Target, a probable molybdenum cofactor guanylyltransferase from Prosthecobacter: MMSDTPFSALLLAGGRSVRMGQDKALLEWAGKPLWQVQLAKLRVNRPERLLIACREEQGLQSGAESGVEWLFDPPGSDCGPMGPIIEALKRVQMPLLVLAVDMPQMTSTFLNEVIHGLADTSLFFSLGQGSEPLVGVYTPSLLPLLGEAMNKQQYSLRRVIEQGRDQGLAIILPLAQVDAVLFANANTPAEWQQTGK

Starting binder, a nanobody of 122 residues: EVQLQASGGGFVQPGGSLRLSCAASGATSKAFFAGWFRQAPGKEREFVSAIQIRFSTDHYYADSVKGRFTISRDNSKNTVYLQMNSLRAEDTATYYCAWSRYPLRNGRYAYWGQGTQVTVSS

Predicted structure:
């Protein structure tokens, strides 16, 4: 089922696992590079624009994916995913569905349910005591808070989305315990081997 | 717009039971919470119960109704129910259902249904 509110999507594929020493976006998952597996989950929900944030040296752009806009990290920058999210929001000026590459168990069905709840306010989820800023919907209404945080070199997205909630600009929705697995990260070689089958 | 139809009120003796229903139509996919408030004559509207209708089944009750009232939902019918047991005279009020994108602490930003009267009297 298609959303009746236009939206764009962003895959955050630029991180490098310190623990693994490997590029998570290039790990094999279900017979394909993980970034392609995750991109497909976004694409099936038919966003207006589909963006990938990554480091240019990863070479993902040679992977023959059509209809994708690339956001390459500036050399030496270390603002984490806040920078790409701000750039993508400014570019698309509509709700932005964000997915981190290292959540391989996330499903297109869950993401479809998320886009059915689109509005002018951002939408995120809490897992126990913490909110998850790397799976959810950023709307342009958060740009002033994101910009302020960037200007102050305060790169915690969790802090920004919680500020947004407190100001009525975002919803952080409790998630059923059964769905927590969808948000699991592939952070170690042992964890990767057990979840990547 | 969300449009709400509440029903199930009536007259009942102390200790009796009633079940309220609130059916929603319209832009229901944008709401995440549904619930009930009540207002007795001369009093302010007060929170009774709420349930999260998407992504969780968390539910909430005012202290005055815990253990006696049960909120539930049937998402296939876009309907929320309030089962009221062990009713007392102080439960007499007009009951209003509400649907909201935001948590239903005080009813701000909620869509409201027409009230349904509950009267508990011997």
């Amino acid at each position: 089922m298609m959303s009746d509110t236009p939206f764009s999507a962003l895959l955050l594929a630029g991180g490098r696992s310190v623990r693994m020493g490997q590029d998570k976006a290039l790990l094999e998952w279900a017979g394909k590079p993980l970034w392609q597996v995750q991109l497909a989950k976004l694409r099936v929900n038919r966003p207006e624009r589909l963006l990938i944030a990554c480091r240019e040296e990863q070479g993902l752009q040679s992977g023959a994916e059509s209809g994708v806009e690339w956001l390459f990290d500036p050399p030496g920058s270390d603002c984490g995913p806040m920078g790409p999210i701000i750039e993508a929001l400014k570019r698309v000026q509509m709700p932005l569905l964000v997915l981190a590459v290292d959540m391989p168990q996330m499903t297109s069905t869950f993401l479809n349910e998320v886009i059915h709840g689109l509005a002018d306010t951002s939408l995120f989820f809490s897992l126990g005591q913490g909110s998850e800023p790397l799976v959810g919907v950023y709307t342009p209404s958060l740009l002033p808070l994101l910009g302020e945080a960037m200007n102050k070199q305060q790169y915690s997205l969790r802090r920004v989305i919680e500020q947004g909630r407190d100001q009525g600009l975002a919803i952080i929705l409790p998630l059923a315990q059964v769905d927590a697995v969808l948000f699991a990260n592939a952070n170690t070689p042992a964890e990767w081997q057990q979840t990547g089958k | 717009e969300v449009q709400l139809q509440a029903s199930g009120g009536g007259f009942v003796q102390p200790g009796g039971s009633l079940r309220l229903s609130c059916a929603a139509s319209g832009a229901t996919s944008k709401a995440f919470f549904a619930g009930w408030f009540r207002q007795a004559p001369g009093k302010e509207r007060e929170f009774v119960s709420a349930i999260q209708i998407r992504f969780s089944t968390d539910h909430y009750y005012a202290d005055s109704v815990k253990g006696r009232f049960t909120i539930s939902r049937d998402n296939s019918k876009n309907t929320v129910y309030l089962q009221m047991n062990s009713l007392r005279a102080e439960d007499t009020a007009t009951y209003y259902c509400a649907w909201s994108r935001y948590p239903l602490r005080n009813g701000r930003y909620a869509y409201w249904g027409q009230g349904t009267q509950v009267t508990v009297s011997s």

The site on the target combined a helical stretch (F110 to G117), strand residues (L123, F125, I171, L173 and P174) and neighboring loops. All three of the nanobody's binding loops, CDR1 to CDR3, reached it. Numbering is sequential along each chain rather than by an antibody scheme, and residues below are the binder's unless assigned to the target. All structures and binding effects described here were computed, and none was measured.

## Candidate 1: position 57

The swap was T to D at position 57, in CDR2, where threonine had no lasting contact with the target. Its predicted consequence was greatly weakened binding. No reliable pose emerged, so contacts could not explain the loss.

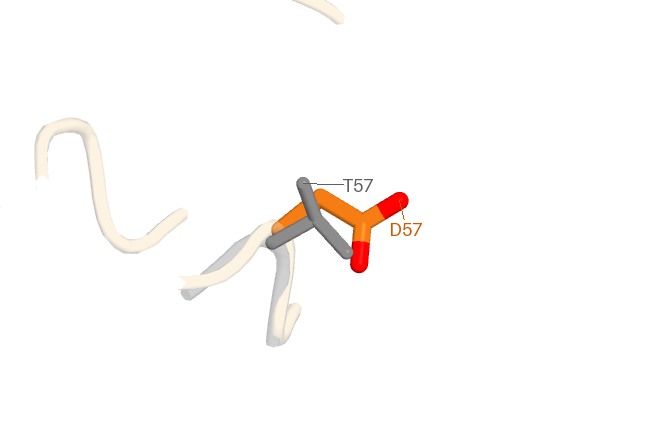
T to D at position 57, overlaid on the earlier pose, with the old side chain gray and the new orange; target residues, blue in other close-ups, are too distant to appear. Only one of the repeated predictions is pictured each time, with dashes for its possible hydrogen bonds; the text counts only contacts that most of the models share.

## Candidate 2: position 52

This candidate changed Q to L at position 52, in CDR2, where glutamine hydrogen-bonded to the backbone of target P174. The modelled effect on binding was a probable impairment.

Leucine only grazed target L173 and P174. S56 gained a hydrogen bond to target D179, but S29, F55 and Y102 lost theirs to the target's backbone. In this setting, leucine apparently gave up a polar contact without packing well enough to repay it.

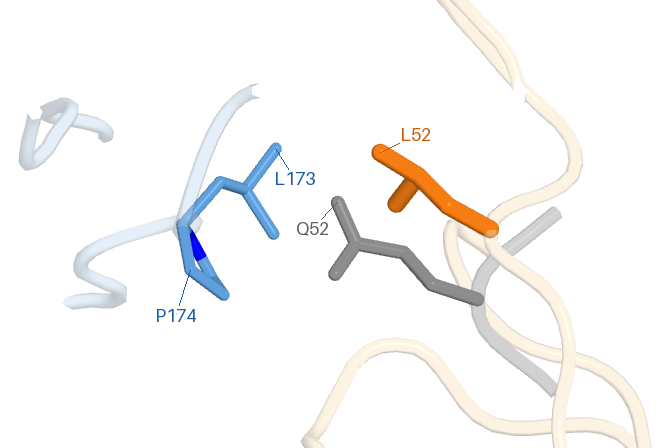
Q to L at position 52, beside target L173 and P174.

## Candidate 3: positions 33 and 106

Two swaps came together: F to Y at position 33, in CDR1, and N to S at position 106, in CDR3. F33 rested against target L173, while N106 had no regular partner. The predicted outcome was a less stable complex, so the starting sequence remained the working design.

Y33 still met target L173, and S106 stayed out of contact. The contacts did not reveal which swap was responsible.

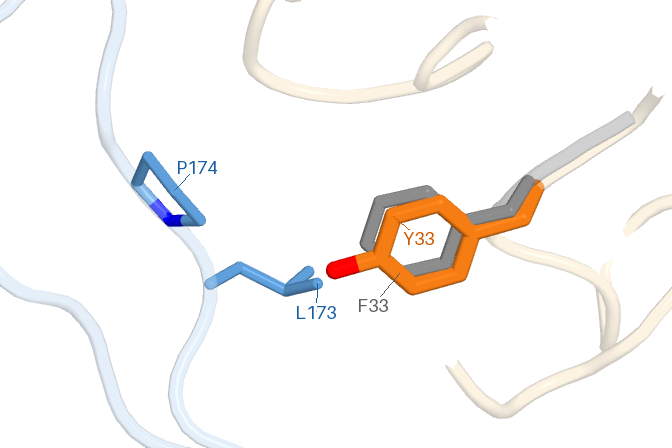
F to Y at position 33, near target L173 and P174.

## Candidate 4: positions 33 and 53

Here F to Y at position 33, against target L173, was paired with I to T at position 53, a CDR2 residue without a persistent target contact. When both entered the working design, predicted binding improved, and both were carried forward.

Y33 kept the same partner and T53 gained none. An effect on loop shape was possible, but neither swap was tested alone, so neither could take the credit.

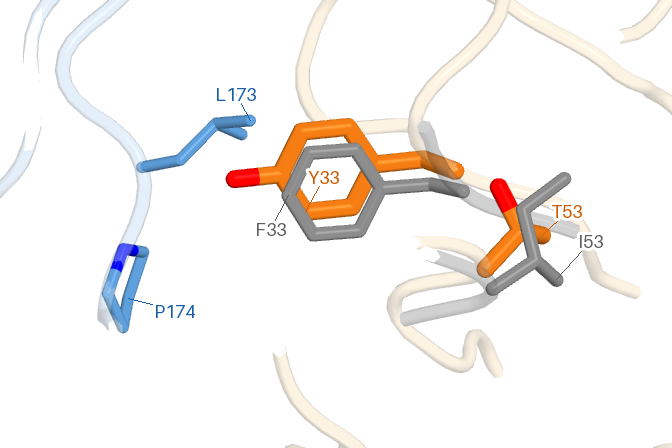
F to Y at position 33 and I to T at position 53, with target L173 and P174.

## Candidate 5: position 52

Q to L at position 52 was tried again, now alongside Y33 and T53. Glutamine still bonded to the backbone of target P174. The computed consequence was stronger binding, and L52 joined the working design.

This time leucine packed against target L173 and P174. S56 settled onto that proline and hydrogen-bonded to its backbone, and F32 reached target I171, although F55 left target L175. Serine plausibly took over glutamine's polar role while leucine supplied hydrophobic contact. The same swap could thus have opposite effects with different neighbors.

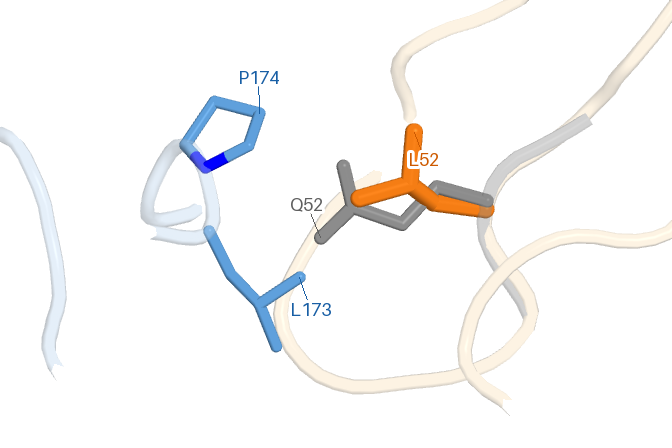
Q to L at position 52, with target L173 and P174.

## Candidate 6: positions 55 and 56

The swaps were F to M at position 55 and S to I at position 56, both in CDR2. F55 nestled among target F110, E113, V114, F125 and L173, and bonded backbone to backbone with target A176. S56 held target P174. In the model, the pair was a severe impairment.

No dependable pose was found. Losing either the aromatic ring's broad packing or the serine hydroxyl could have been responsible.

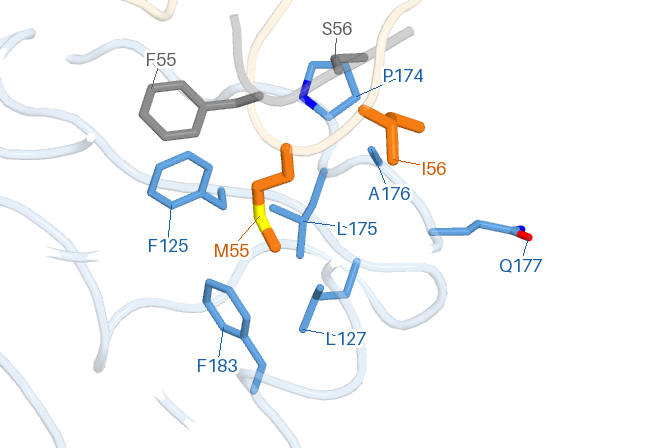
F to M at position 55 and S to I at position 56, overlaid on the earlier pose near target F125, P174, L175 and A176.

## Candidate 7: position 57

T to D at position 57 returned, with threonine now just brushing target A176. The predicted outcome left the complex about as stable as before, and the swap was not kept.

Aspartate found no consistent partner, while S56 shifted its packing from target P174 to target A176. The contrast with candidate 1 suggested that tolerance for a charge here depended on the surrounding sequence.

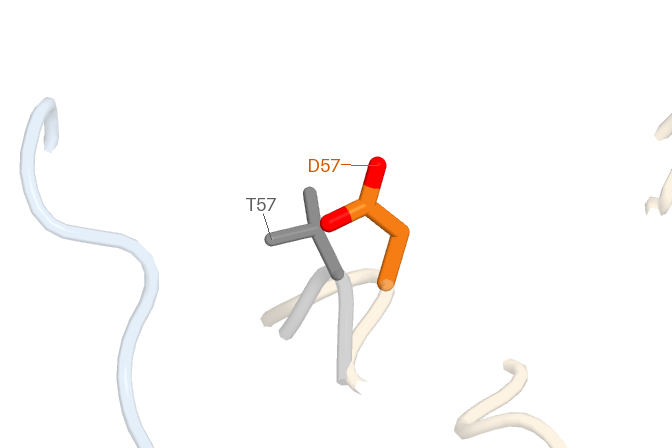
T to D at position 57, with no target residue near enough to show.

## Candidate 8: positions 52 and 54

This candidate combined L to Q at position 52 with R to E at position 54, in CDR2. L52 lay against target L173 and P174, and R54 formed a salt bridge with target E113 and a hydrogen bond to its backbone. When these swaps entered the working design, predicted binding declined sharply.

The binder could not be placed reliably. Repulsion between E54 and target E113 was a plausible cause, though the reversal at position 52 may have contributed.

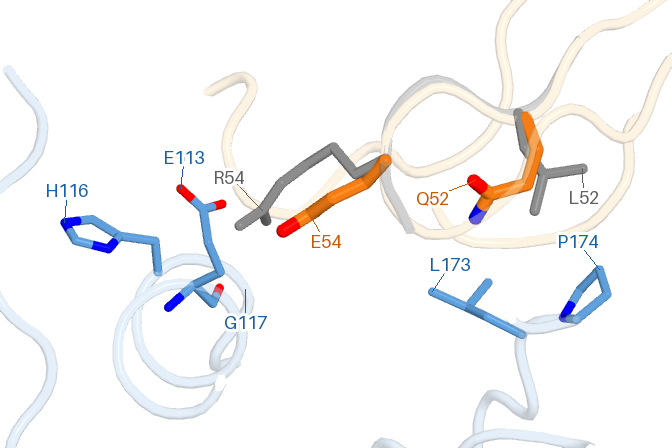
L to Q at position 52 and R to E at position 54, overlaid on the earlier pose near target E113, H116, L173 and P174.

## Candidate 9: position 58

The swap was D to T at position 58, where the CDR2 aspartate leaned on target P174. The expected consequence was weaker binding, and D58 stayed.

Threonine hydrogen-bonded to the backbone of target P174, and S56 gained contacts with target L175 and A176. However, F55 lost its bond to target A176, K30 its bond to target T5, and L52 its packing on target L173. The new contacts seemingly did not repay those displaced.

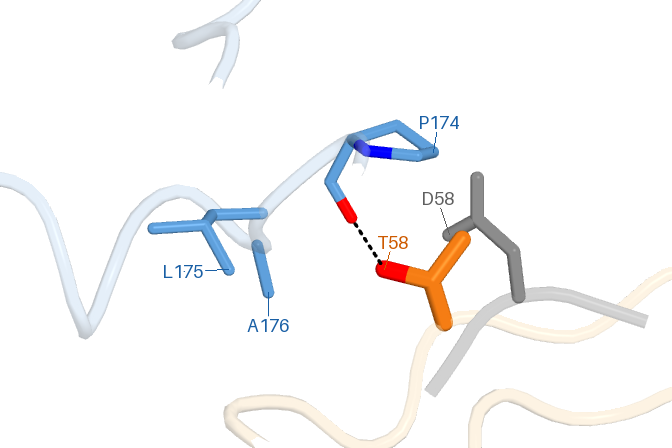
D to T at position 58, beside target P174, L175 and A176.

## Candidate 10: position 32

This candidate changed F to L at position 32, in CDR1, where the ring spanned target G117, L123, I171 and L173. The prediction for binding was a probable impairment.

Leucine reached only target I171 and L173, and nearby S29 and K30 lost their hydrogen bonds. R54 picked up target H116 and F55 target L123, but the smaller side chain probably left CDR1 less well seated.

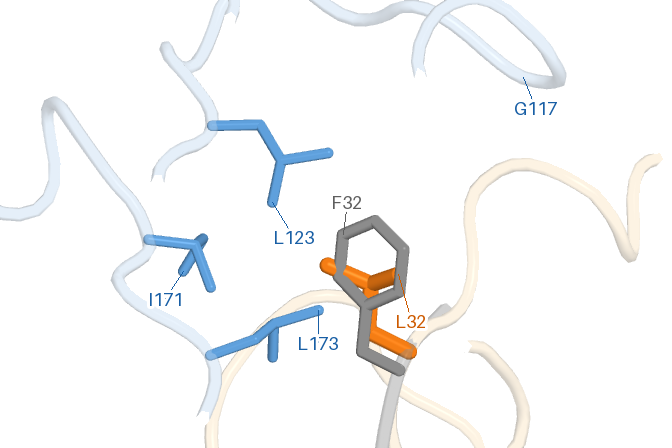
F to L at position 32, among target G117, L123, I171 and L173.

## Candidate 11: positions 33 and 101

Y to W at position 33 came with R to S at position 101, in CDR3. Y33 touched target L173, while R101 hydrogen-bonded to target G117 and T121 and lay along target A119 and I171. The computed outcome was a strongly destabilized complex.

There was no trustworthy pose. Serine was probably too short to replace arginine, and tryptophan may have crowded its neighbors, but their effects could not be separated.

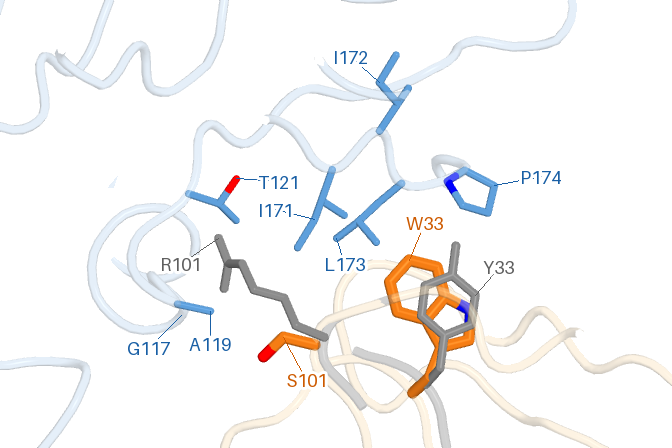
Y to W at position 33 and R to S at position 101, with target G117, A119, T121, I171 and L173.

## Candidate 12: position 31

The swap was A to L at position 31, a CDR1 residue with no sustained target contact. When it entered the working design, predicted binding improved, and L31 was kept.

Leucine made no lasting contact either. K30 traded its hydrogen bonds to target T5 and L118 for packing against target G117, and L52 lost touch with target L173. These changes did not clearly explain the gain, which may have come from loop conformation.

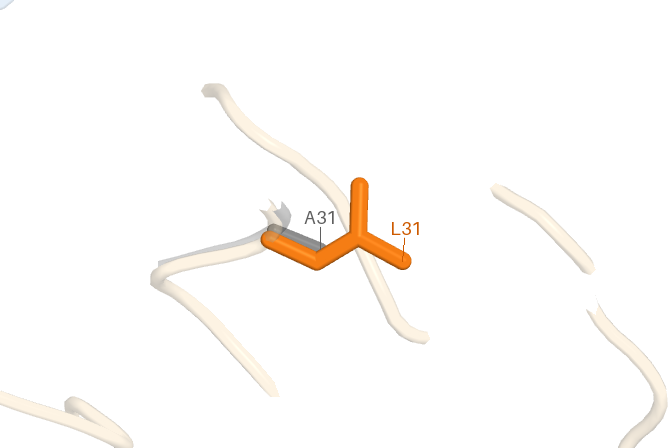
A to L at position 31, with no target residue close enough to draw.

## Candidate 13: positions 56 and 102

This candidate joined S to T at position 56 with Y to F at position 102, in CDR3. S56 bonded to the backbone of target P174. Y102 bonded to that of target G168 and packed against target G168 and I171. The predicted consequence was much weaker binding.

No convincing pose resulted. Both swaps were chemically modest, but threonine's extra methyl may have crowded CDR2, and phenylalanine lacked tyrosine's hydrogen-bonding hydroxyl. Either could have mattered.

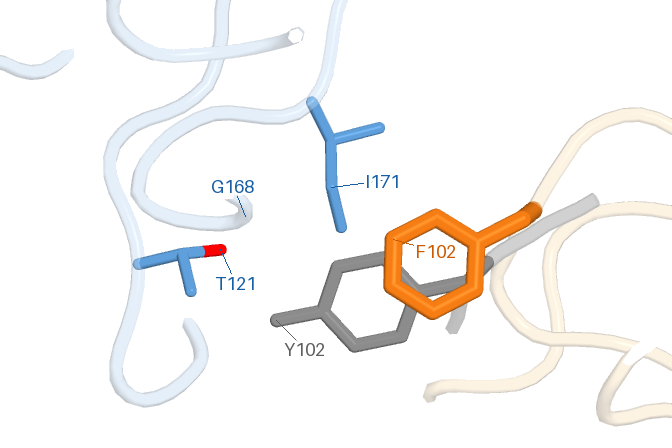
Y to F at position 102, near target T121, G168 and I171.

## Candidate 14: position 54

R to E at position 54 was now tried alone, replacing the arginine paired with target E113. Its modelled effect on binding was a large impairment.

The binder adopted a different pose, with E54 merely skimming target A176, Q177 and V178. Reversing the charge likely turned attraction to target E113 into repulsion, consistent with candidate 8.

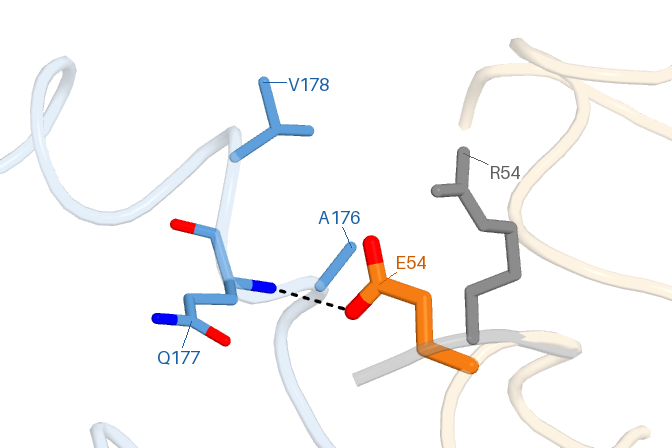
R to E at position 54, with the earlier binder overlaid on the new pose near target A176, Q177 and V178.

## Candidate 15: positions 32 and 54

F to L at position 32 was combined with R to Y at position 54. F32 covered target G117, L123 and L173, and R54 held target E113. The predicted outcome was a far less stable complex.

The pose was uncertain. Leucine had already fared poorly in candidate 10, and tyrosine could not form a salt bridge, so both may have contributed.

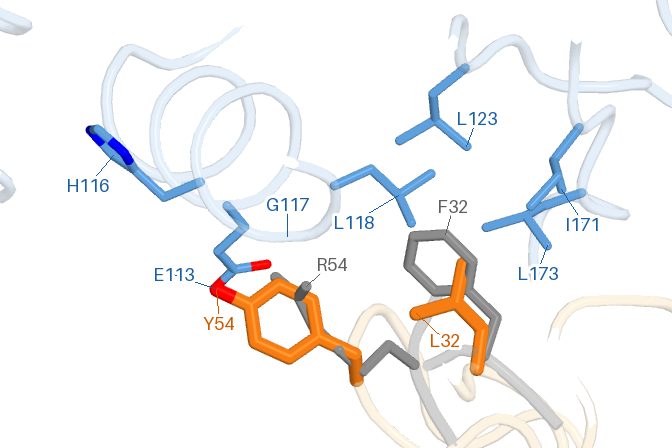
F to L at position 32 and R to Y at position 54, with target E113, G117, L123 and L173.

## Candidate 16: position 52

The swap was L to W at position 52, where leucine rested on target P174. When it entered the working design, predicted binding declined, and leucine was retained.

Tryptophan reached target L173 and P174, and K30 regained its hydrogen bonds. Yet Y33 lost target L173, while R101 and Y102 lost their bonds to the backbone of target T121 and G168, respectively. The bulky ring probably gained contact at the other residues' expense.

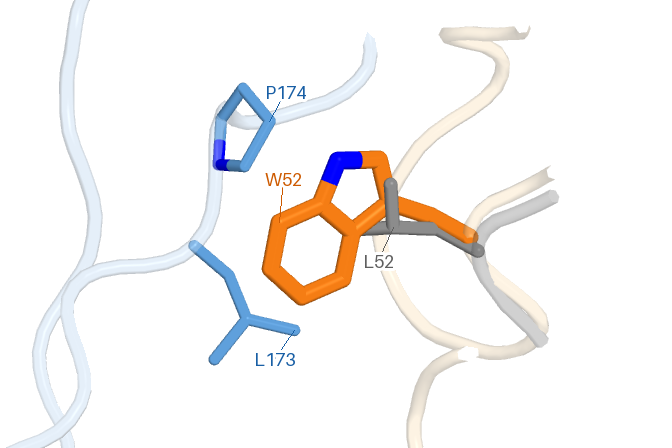
L to W at position 52, beside target L173 and P174.

## The resulting design

The best design overall: EVQLQASGGGFVQPGGSLRLSCAASGATSKLFYAGWFRQAPGKEREFVSAILTRFSTDHYYADSVKGRFTISRDNSKNTVYLQMNSLRAEDTATYYCAWSRYPLRNGRYAYWGQGTQVTVSS

It carried A to L at position 31, F to Y at position 33, Q to L at position 52 and I to T at position 53. Its predicted binding was far better than the starting nanobody's, and its interface was modelled with confidence.

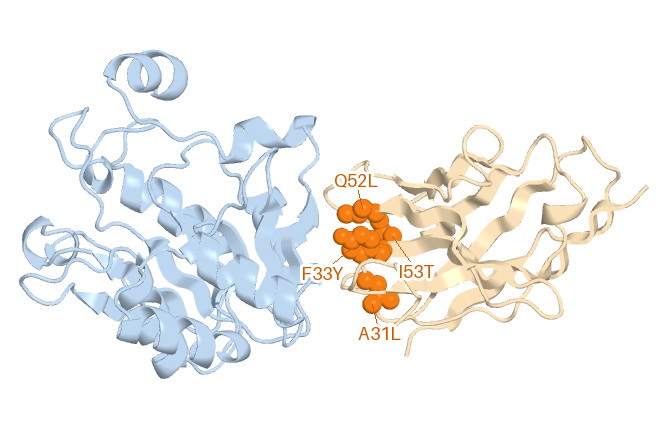
The whole complex, with the target pale blue, the binder pale orange and the changed side chains as orange spheres.

## What this target wants

The predictions favored aromatic side chains on the target's hydrophobic surface: F55 between helix and strands, F32 over target L123 and L173, and Y33 against target L173. Around them, they favored a positive charge at position 54 facing target E113, a long hydrogen-bond donor at 101 for target G117 and T121, and tyrosine at 102 for target G168. Target P174 was best served by a medium-sized hydrophobic residue at 52, once Y33 and T53 were present, along with small, polar S56 and with D58. Leucine was preferred at 31 despite lacking direct contact. The evidence for positions 33, 53, 55, 56, 101 and 102 came only from paired swaps and was less certain.

The predictions argued against a negative charge at 54, a smaller side chain at 32, a bulky ring at 52 and threonine at 58. Aspartate at 57 was neutral at best.